The surface covered by this antibody Fv was a patch of strands and loops, with exposed methionines and isoleucines set among charged side chains. It belonged to the biotin-binding subunit of a carboxyl transferase from Fervidicoccus fontis.

Target sequence: MVVVTSKVPGKIVDILVKDGDEVKKNQVLLKIESMKMIIETRSPKDGKVEKIFVSKGDFVQKDKPLLEIS

Starting design: VH: EVKLEESGGGLVQPGGSMKLSCAASGFSFSEQVMDWVRQSPEKGLEWVAEIDKKENNYATNYAESVKGRFTISRDDSRSVVYLQMNNLKPEDTGIYYCTGNAPMYWGQGTTLTVSS VL: DIVLTQSPASLAVSLGQRATISCRASESLDEGGFIFLNWFQQKAGQPPKFLIYAADVLYSGVPARFSGSGSGTDFSLIIHPVEEDDTAVYFCQQWRKVPYTFGGGTKLEIK

The two are predicted to dock like this:
């Protein structure tokens, strides 16, 4: 089980998956607006989304948990 | 999948005008800040202009060397960014790249030559 | 204007060894918890290719042998192990303040 964290501070502008979804390595899971840059957060492996800790519109700091992949 | 295609470059005399276009696809164009960056052997890579998205009132910024001569604009319905260049000078010669997302995305460039 | 000074201007590195490229900024690139420093690779006849953002975050699809480090004014791009495909010019770029500026480039050759 892998906890996916934010690499940058920013605002969650899109969440493209939901609890229970099957995902593939490098699949875009969510998007963070950091300053003027849109950062795609991608899955580190094939797996299943176990839990999403954030909602669209949330501000996150670097290293904050975003979701879990099993 | 992301594609930026510049066009409109060519040979122009000093004092002339030229308009560059950049057609974008494969990403949410209207949600991105777009820029022009140029490259020449003498000056290397130089940022030229940026244009923000609609929610930030399409705010623009320019390099000092081009202020008052160049105008960046965008058409979100067509996913195109433009660069109107007036009163061109030899030092404006270079390859002009359209860029997006600060700048993760780059086109192949279009060449402008300003020469007598 | 924020000046970016890259060193060395060129370097030759044997296959499998480590290349280290330096970028020094005339002002801090840290602001609001974000480091406004990017790295690019440019091969002959091609546009620059995005490698690293926020000083140390690897862009999707970039091989793990690339890494970045640094904060404030001193930054490094590290390539280890170096492969033949890495022959290119490497640029740092800041976007903390307008005008956004680039380093002068570092040419990497495989010897």
């Amino acid at each position: 089980m892998v906890v996916v964290t934010s690499k940058v501070p920013g605002k969650i502008v899109d969440i493209l998956v939901k609890d229970g979804d099957e995902v593939k390595k490098n699949q875009v899971l969510l998007k963070i607006e950091s300053m003027k840059m849109i950062i795609e957060t991608r899955s580190p492996k094939d797996g299943k989304v176990e839990k999403i800790f954030v909602s669209k519109g949330d501000f996150v700091q670097k290293d904050k948990p975003l979701l879990e992949i099993s | 999948e992301v594609k930026l295609e510049e066009s409109g470059g060519g040979l122009v005399q000093p004092g002339g005008s030229m308009k560059l276009s950049c057609a974008a696809s494969g990403f949410s164009f209207s949600e991105q800040v777009m820029d022009w960056v140029r490259q020449s052997p003498e000056k290397g890579l130089e940022w030229v202009a940026e244009i923000d998205k609609k929610e930030n009132n399409y705010a623009t910024n320019y390099a000092e060397s081009v202020k008052g001569r160049f105008t960046i604009s965008r058409d979100d319905s067509r996913s195109v960014v433009y660069l109107q260049m007036n009163n061109l000078k030899p030092e404006d010669t270079g390859i002009y790249y359209c860029t997006g997302n600060a700048p993760m995305y780059w086109g192949q460039g279009t060449t402008l030559t300003v020469s007598s | 204007d924020i000046v970016l000074t890259q060193s060395p201007a060129s370097l030759a590195v044997s296959l499998g060894q480590r290349a280290t490229i330096s970028c020094r900024a005339s002002e801090s690139l840290d602001e609001g918890g974000f480091i406004f420093l990017n790295w690019f690779q440019q091969k002959a006849g091609q546009p620059p290719k995005f490698l690293i953002y926020a000083a140390d975050v690897l862009y999707s699809g970039v091989p793990a042998r690339f890494s970045g480090s640094g904060s404030g004014t001193d930054f490094s791009l590290i390539i280890h192990p170096v492969e033949e495909d890495d022959t290119a010019v490497y640029f740092c770029q800041q976007w903390r303040k307008v005008p956004y500026t680039f380093g002068g480039g570092t040419k990497l050759e495989i010897k």

All structures were computed, and each effect rests on a model's assessment of the interface, not on measurement. Numbering is sequential along each chain, with antibody residues marked heavy or light.

At the outset, heavy Glu50 and Lys53 formed salt bridges with target Lys36 and Glu33, respectively, and heavy Asn101 hydrogen-bonded to the backbone of target Ile38. Light Phe34, Phe36, Tyr53 and Trp95 lay over the area around target Met35 and Met37.

The first trial, heavy Gln32→Val, was predicted to be beneficial, and it became the template, the best design so far and the base for further swaps. Both side chains only grazed target Ile38, and heavy Asn101 lost its packing against target Met37, so the contacts did not explain the gain.

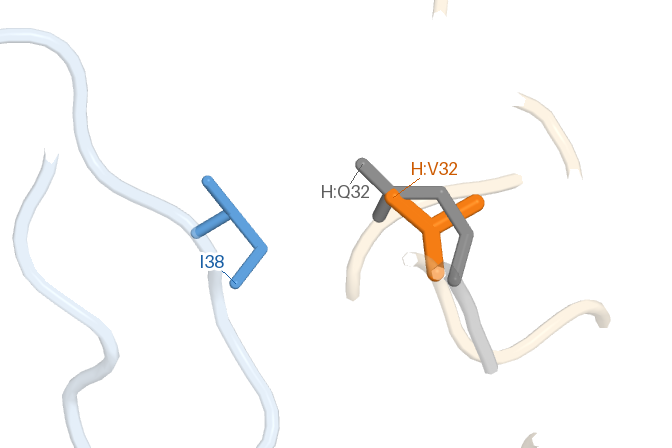
Heavy Gln32→Val near target Ile38, with the old side chain in gray, the new in orange and the target in blue. Each close-up shows one of several predicted models, with close polar atoms joined by dashes; the text follows the consensus of the predictions, so the two can differ.

Light Tyr53→Pro/Ser60→Ala/Tyr100→Phe was predicted to be strongly deleterious. Light Tyr53 had covered target Met37 and Ile39, whereas proline hardly reached Met37. Light Ala60 rested against target Arg42, and light Phe100 lost a faint contact with target Lys36. Uncovering hydrophobic surface was a plausible cause, though the swaps were not separated.

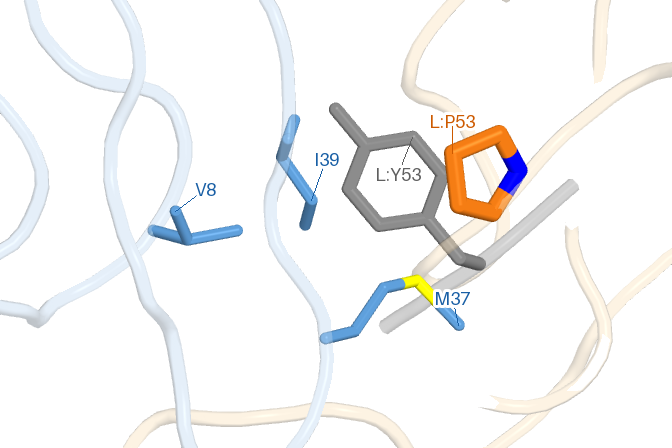
Light Tyr53→Pro with target Val8, Met37 and Ile39.

For heavy Lys53→Arg/Ala102→Ile/Met104→Leu, the predicted effect was neutral, and the template stayed. Arginine kept the salt bridge to target Glu33 and leucine kept the packing on target Met37, while heavy position 102 shifted from target Met37 to Lys36. Conserving charge and hydrophobic character may have made the set tolerable.

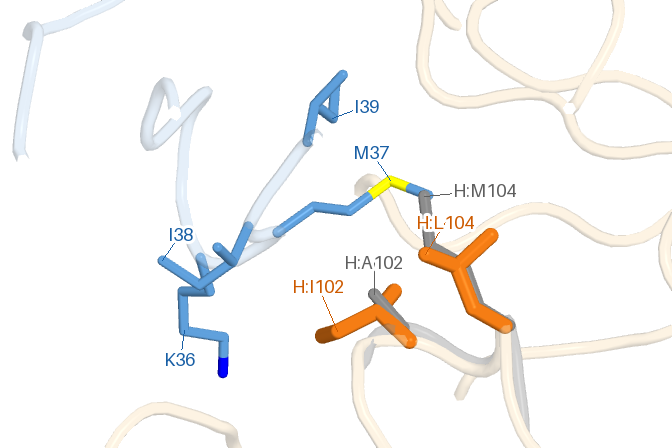
Heavy Ala102→Ile/Met104→Leu beside target Lys36, Met37, Ile38 and Ile39.

Heavy Asp52→Asn with light Gly32→Asn/Tyr53→Arg was predicted to be severely deleterious. In the template, light Tyr53 lay against target Met37 and Ile39, while the other two residues made only marginal contacts. The variant could not be placed reliably on the target, so its contacts offered no explanation.

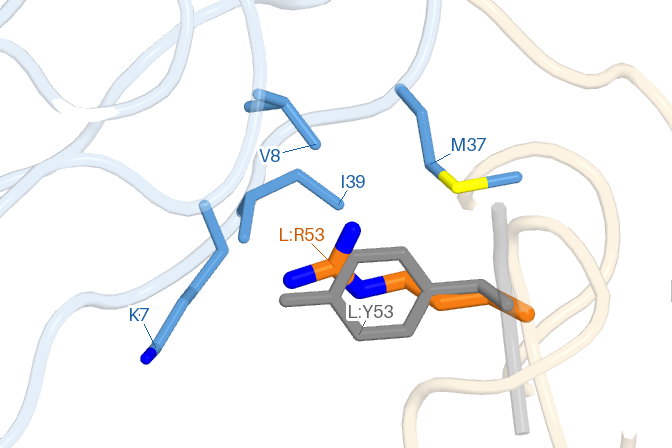
Light Tyr53→Arg with target Lys7, Val8, Met37 and Ile39.

Light Gly33→Phe came out neutral in the prediction and was not kept. Like glycine, phenylalanine merely brushed target Pro9, and light Trp95 lost its packing on target Lys36. A larger side chain need not bury more of the target.

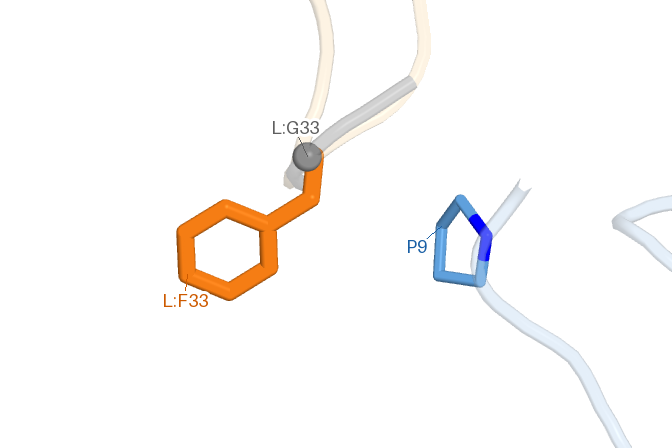
Light Gly33→Phe near target Pro9.

A trial of heavy Val32→Phe with light Phe34→Tyr/Val57→Thr was predicted to be strongly deleterious. Heavy Phe32 reached target Ile38, and light Thr57 stayed against target Lys7. The ring at light 34 kept target Met35 but traded Val8 for Pro9, and heavy Ala102 left target Met37. The added hydroxyl may have suited this nonpolar area poorly, but no single swap could be blamed.

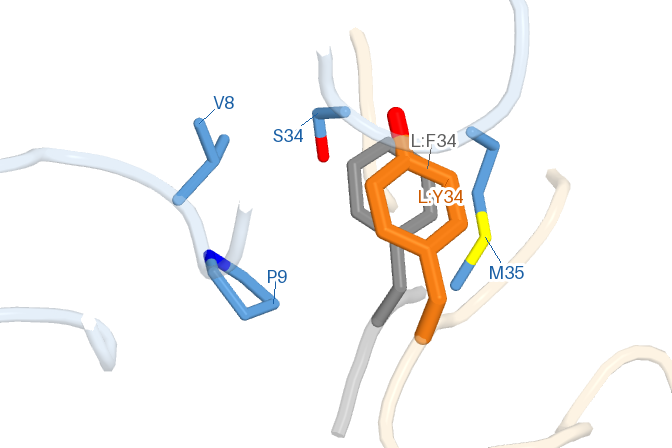
Light Phe34→Tyr among target Val8, Pro9, Ser34 and Met35.

Heavy Met104→Ser was predicted to be deleterious. Methionine had packed against target Met37, which the short, polar serine scarcely reached. New contacts elsewhere, including a salt bridge from heavy Asp52 to target Lys36, did not compensate. Since leucine had been tolerated in combination, this position seemed to need hydrophobic bulk.

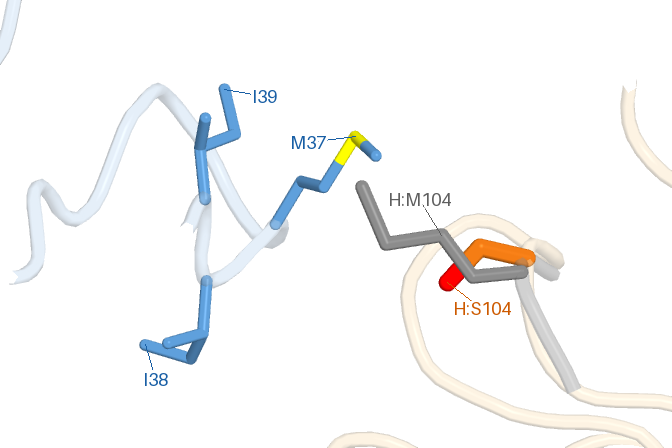
Heavy Met104→Ser beside target Met37, Ile38 and Ile39.

Pairing heavy Asp52→Met with light Asp56→Tyr had a deleterious predicted effect. Light Tyr56 turned a slight contact with target Lys62 into packing and a hydrogen bond, and light Tyr100 gained a hydrogen bond to target Lys36. Heavy position 52 remained at the fringe of that lysine. These contacts did not explain the decline, although removing negative charges near lysines may have contributed.

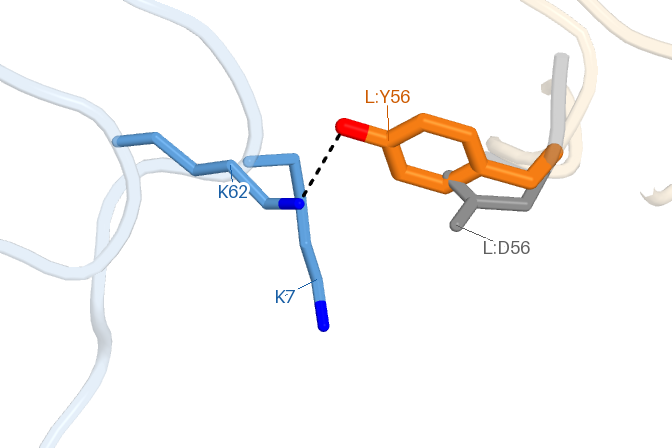
Light Asp56→Tyr with target Lys7 and Lys62.

Light Gly33→Glu/Phe36→Tyr was predicted to be beneficial, and both swaps entered the template. Where glycine had only skimmed target Pro9, glutamate packed against target Pro9 and Gln61 and hydrogen-bonded to the latter. Light Tyr36 kept target Met35. Nearby packing rearranged, with light Ala54 reaching target Met35 and heavy Pro103 replacing Ala102 on target Met37. The wider footprint may have helped, though neither swap was tested alone.

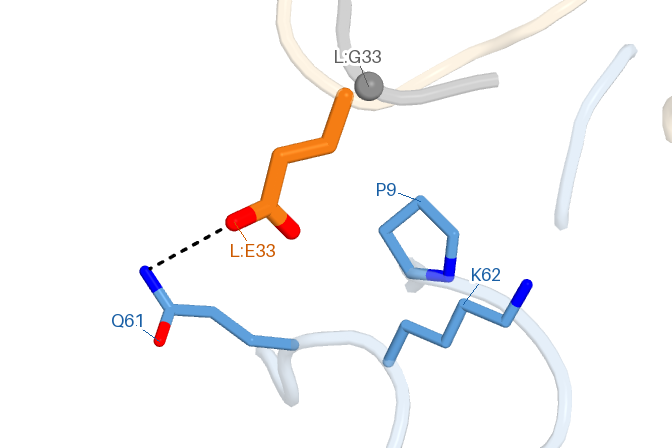
Light Gly33→Glu with target Pro9, Gln61 and Lys62.

On that template, light Phe34→Tyr/Tyr36→Arg/Ala54→Val was predicted to be highly deleterious. All three positions still met target Met35, and valine added target Val8. However, light 34 lost target Phe59, and light Tyr100 lost its hydrogen bond to target Lys36. A charge and a hydroxyl against a nonpolar methionine may have been costly even with the packing preserved.

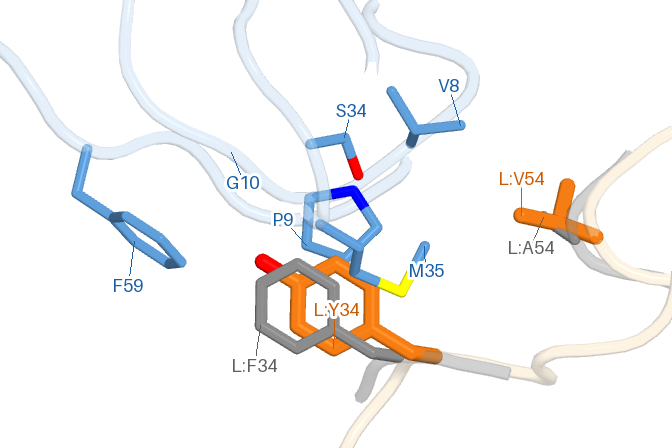
Light Phe34→Tyr/Ala54→Val around target Val8, Pro9, Met35 and Phe59.

The prediction for light Tyr36→Trp/Tyr53→Trp was strongly deleterious. Both tryptophans retained the old contacts, with light Trp36 adding target Lys36 and light Trp53 adding target Ser34 and Met35. The contacts alone did not account for the loss, but the larger rings may have crowded the interface.

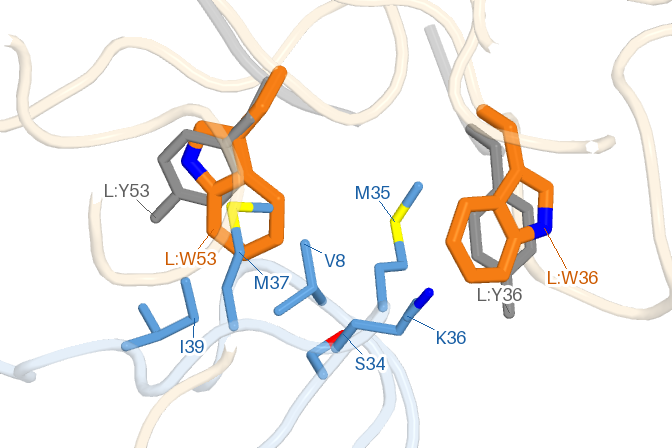
Light Tyr36→Trp/Tyr53→Trp with target Val8, Met35, Lys36, Met37 and Ile39.

Heavy Pro103→Leu was predicted to be neutral and was set aside. Leucine gave up proline's contact with target Met37, and light Glu33 stopped packing on target Gln61. Heavy Ala102 took up target Met37 and heavy Val32 settled against target Ile38, perhaps balancing the losses.

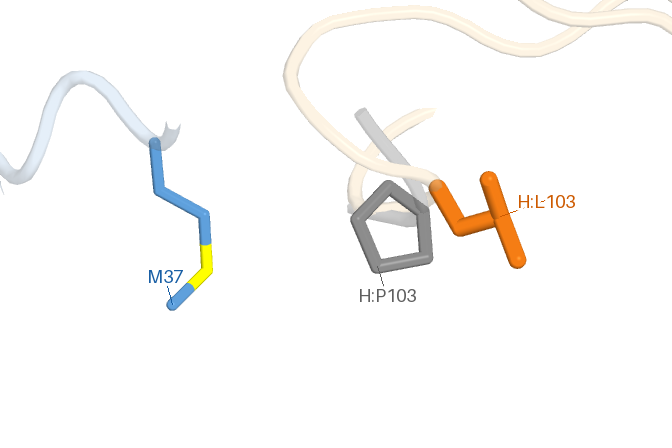
Heavy Pro103→Leu near target Met37.

Heavy Val33→Pro/Asn56→Glu with light Trp95→His was predicted to be beneficial and became the template. Heavy Pro33 and light His95 both packed against target Lys36, which their predecessors had only brushed in the previous template. Heavy Asp52 gained a salt bridge to the same lysine, and heavy Val32 packed on target Ile38. Heavy position 56 made no lasting contact before or after. A snugger enclosure of the lysine was a likely reason, with credit going to the set as a whole.

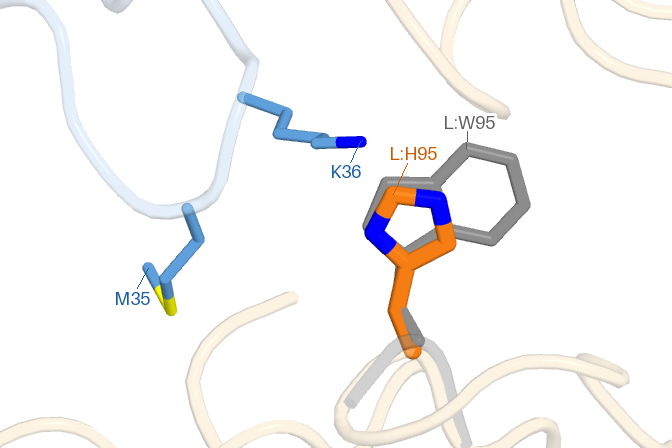
Light Trp95→His beside target Met35 and Lys36.

Light Asp56→Phe/Ser60→Gln had a neutral predicted effect, leaving the template unchanged. Phenylalanine forfeited aspartate's salt bridge to target Lys62, while glutamine packed against target Arg42, which serine had hardly reached. The two changes may have cancelled, or both may have mattered little.

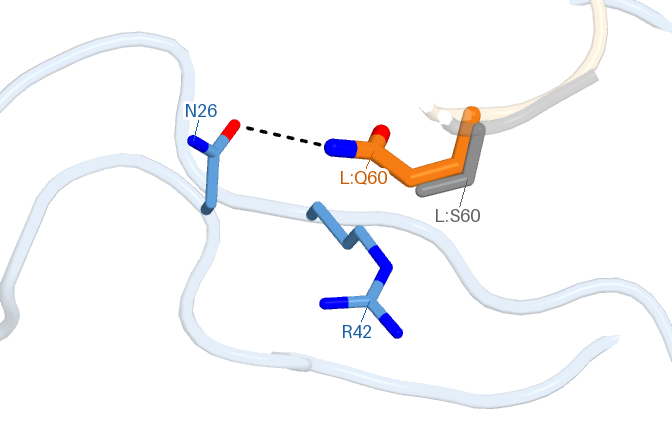
Light Ser60→Gln with target Asn26 and Arg42.

Light Phe34→Ser/Tyr53→Asp/Asp56→Asn was predicted to be severely deleterious. Serine kept target Met35 but lost Pro9, light Asp53 only skirted target Val8, Met37 and Ile39, and asparagine lost the salt bridge to target Lys62. Replacing two rings with small polar groups probably left the hydrophobic patch poorly covered, despite new contacts from light His95.

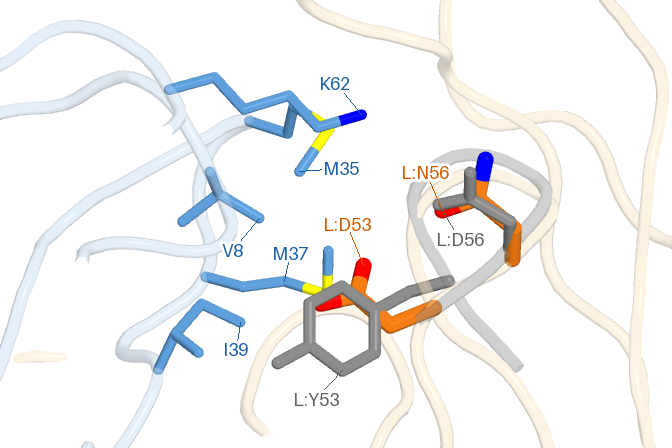
Light Tyr53→Asp/Asp56→Asn with target Val8, Met35, Met37, Ile39 and Lys62.

Heavy Val32→Ile combined with light Tyr53→Leu was predicted to be deleterious. Isoleucine preserved the packing on target Ile38, but leucine held only target Met37, losing Val8 and Ile39. Several contacts elsewhere also lapsed. Hydrophobicity without tyrosine's reach appeared insufficient, although the heavy swap could have contributed.

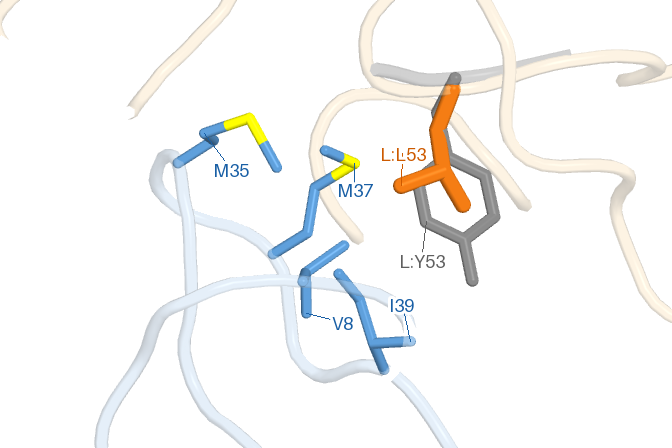
Light Tyr53→Leu among target Val8, Met35, Met37 and Ile39.

Light Tyr53→Trp alone was predicted to be strongly deleterious. Tryptophan kept target Val8, Met37 and Ile39 and added Met35, so lost contacts were not the explanation. A poor fit of the larger ring was a reasonable inference, and this swap could have sufficed to spoil the earlier double-tryptophan trial.

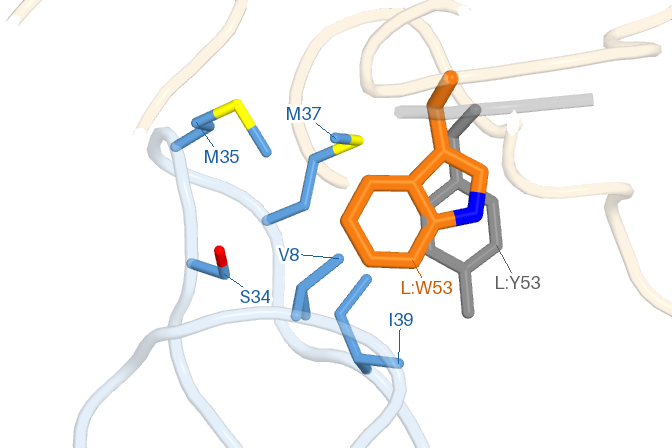
Light Tyr53→Trp with target Val8, Ser34, Met35, Met37 and Ile39.

The best design overall carried heavy Gln32→Val/Val33→Pro/Asn56→Glu and light Gly33→Glu/Phe36→Tyr/Trp95→His. Its interface was modelled with confidence and predicted to be far better than the starting one.

Final design: VH: EVKLEESGGGLVQPGGSMKLSCAASGFSFSEVPMDWVRQSPEKGLEWVAEIDKKEENYATNYAESVKGRFTISRDDSRSVVYLQMNNLKPEDTGIYYCTGNAPMYWGQGTTLTVSS VL: DIVLTQSPASLAVSLGQRATISCRASESLDEGEFIYLNWFQQKAGQPPKFLIYAADVLYSGVPARFSGSGSGTDFSLIIHPVEEDDTAVYFCQQHRKVPYTFGGGTKLEIK

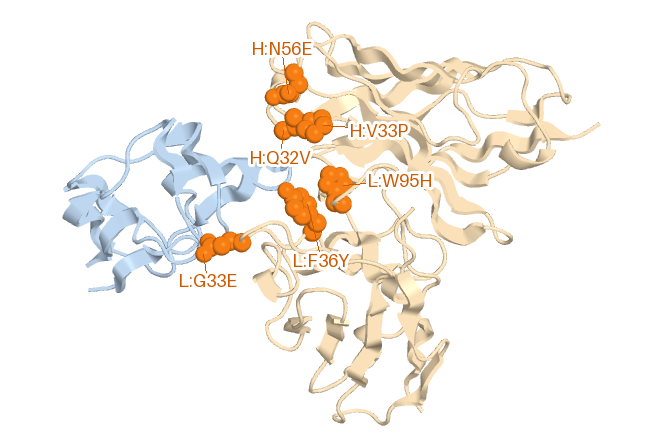
The final complex, with the target in pale blue, the binder in pale orange and the side chains changed from the start as orange spheres.

Taken together, the predictions favored a closely fitted hydrophobic cover over target Val8, Pro9, Met35, Met37, Ile38 and Ile39. Tyrosine at light 53 was the clearest preference: every trial replacing it did worse, although only tryptophan was tested alone. The cover also drew on phenylalanine at light 34, tyrosine at light 36, valine at heavy 32 and a sizeable nonpolar side chain at heavy 104.

For target Lys36, the favored arrangement combined acids at heavy 50 and 52, compact rings at heavy 33 and light 95, and a hydrogen bond from light Tyr100. Around it, the best design kept a basic residue at heavy 53 for target Glu33, heavy Asn101 for the backbone of target Ile38, and glutamate at light 33 reaching toward target Gln61 and Lys62. The predictions argued against enlarging light 53 or putting serine at heavy 104 and, less directly, against small or charged residues in place of the aromatic cover, tyrosine at light 34, and loss of the acid at heavy 52.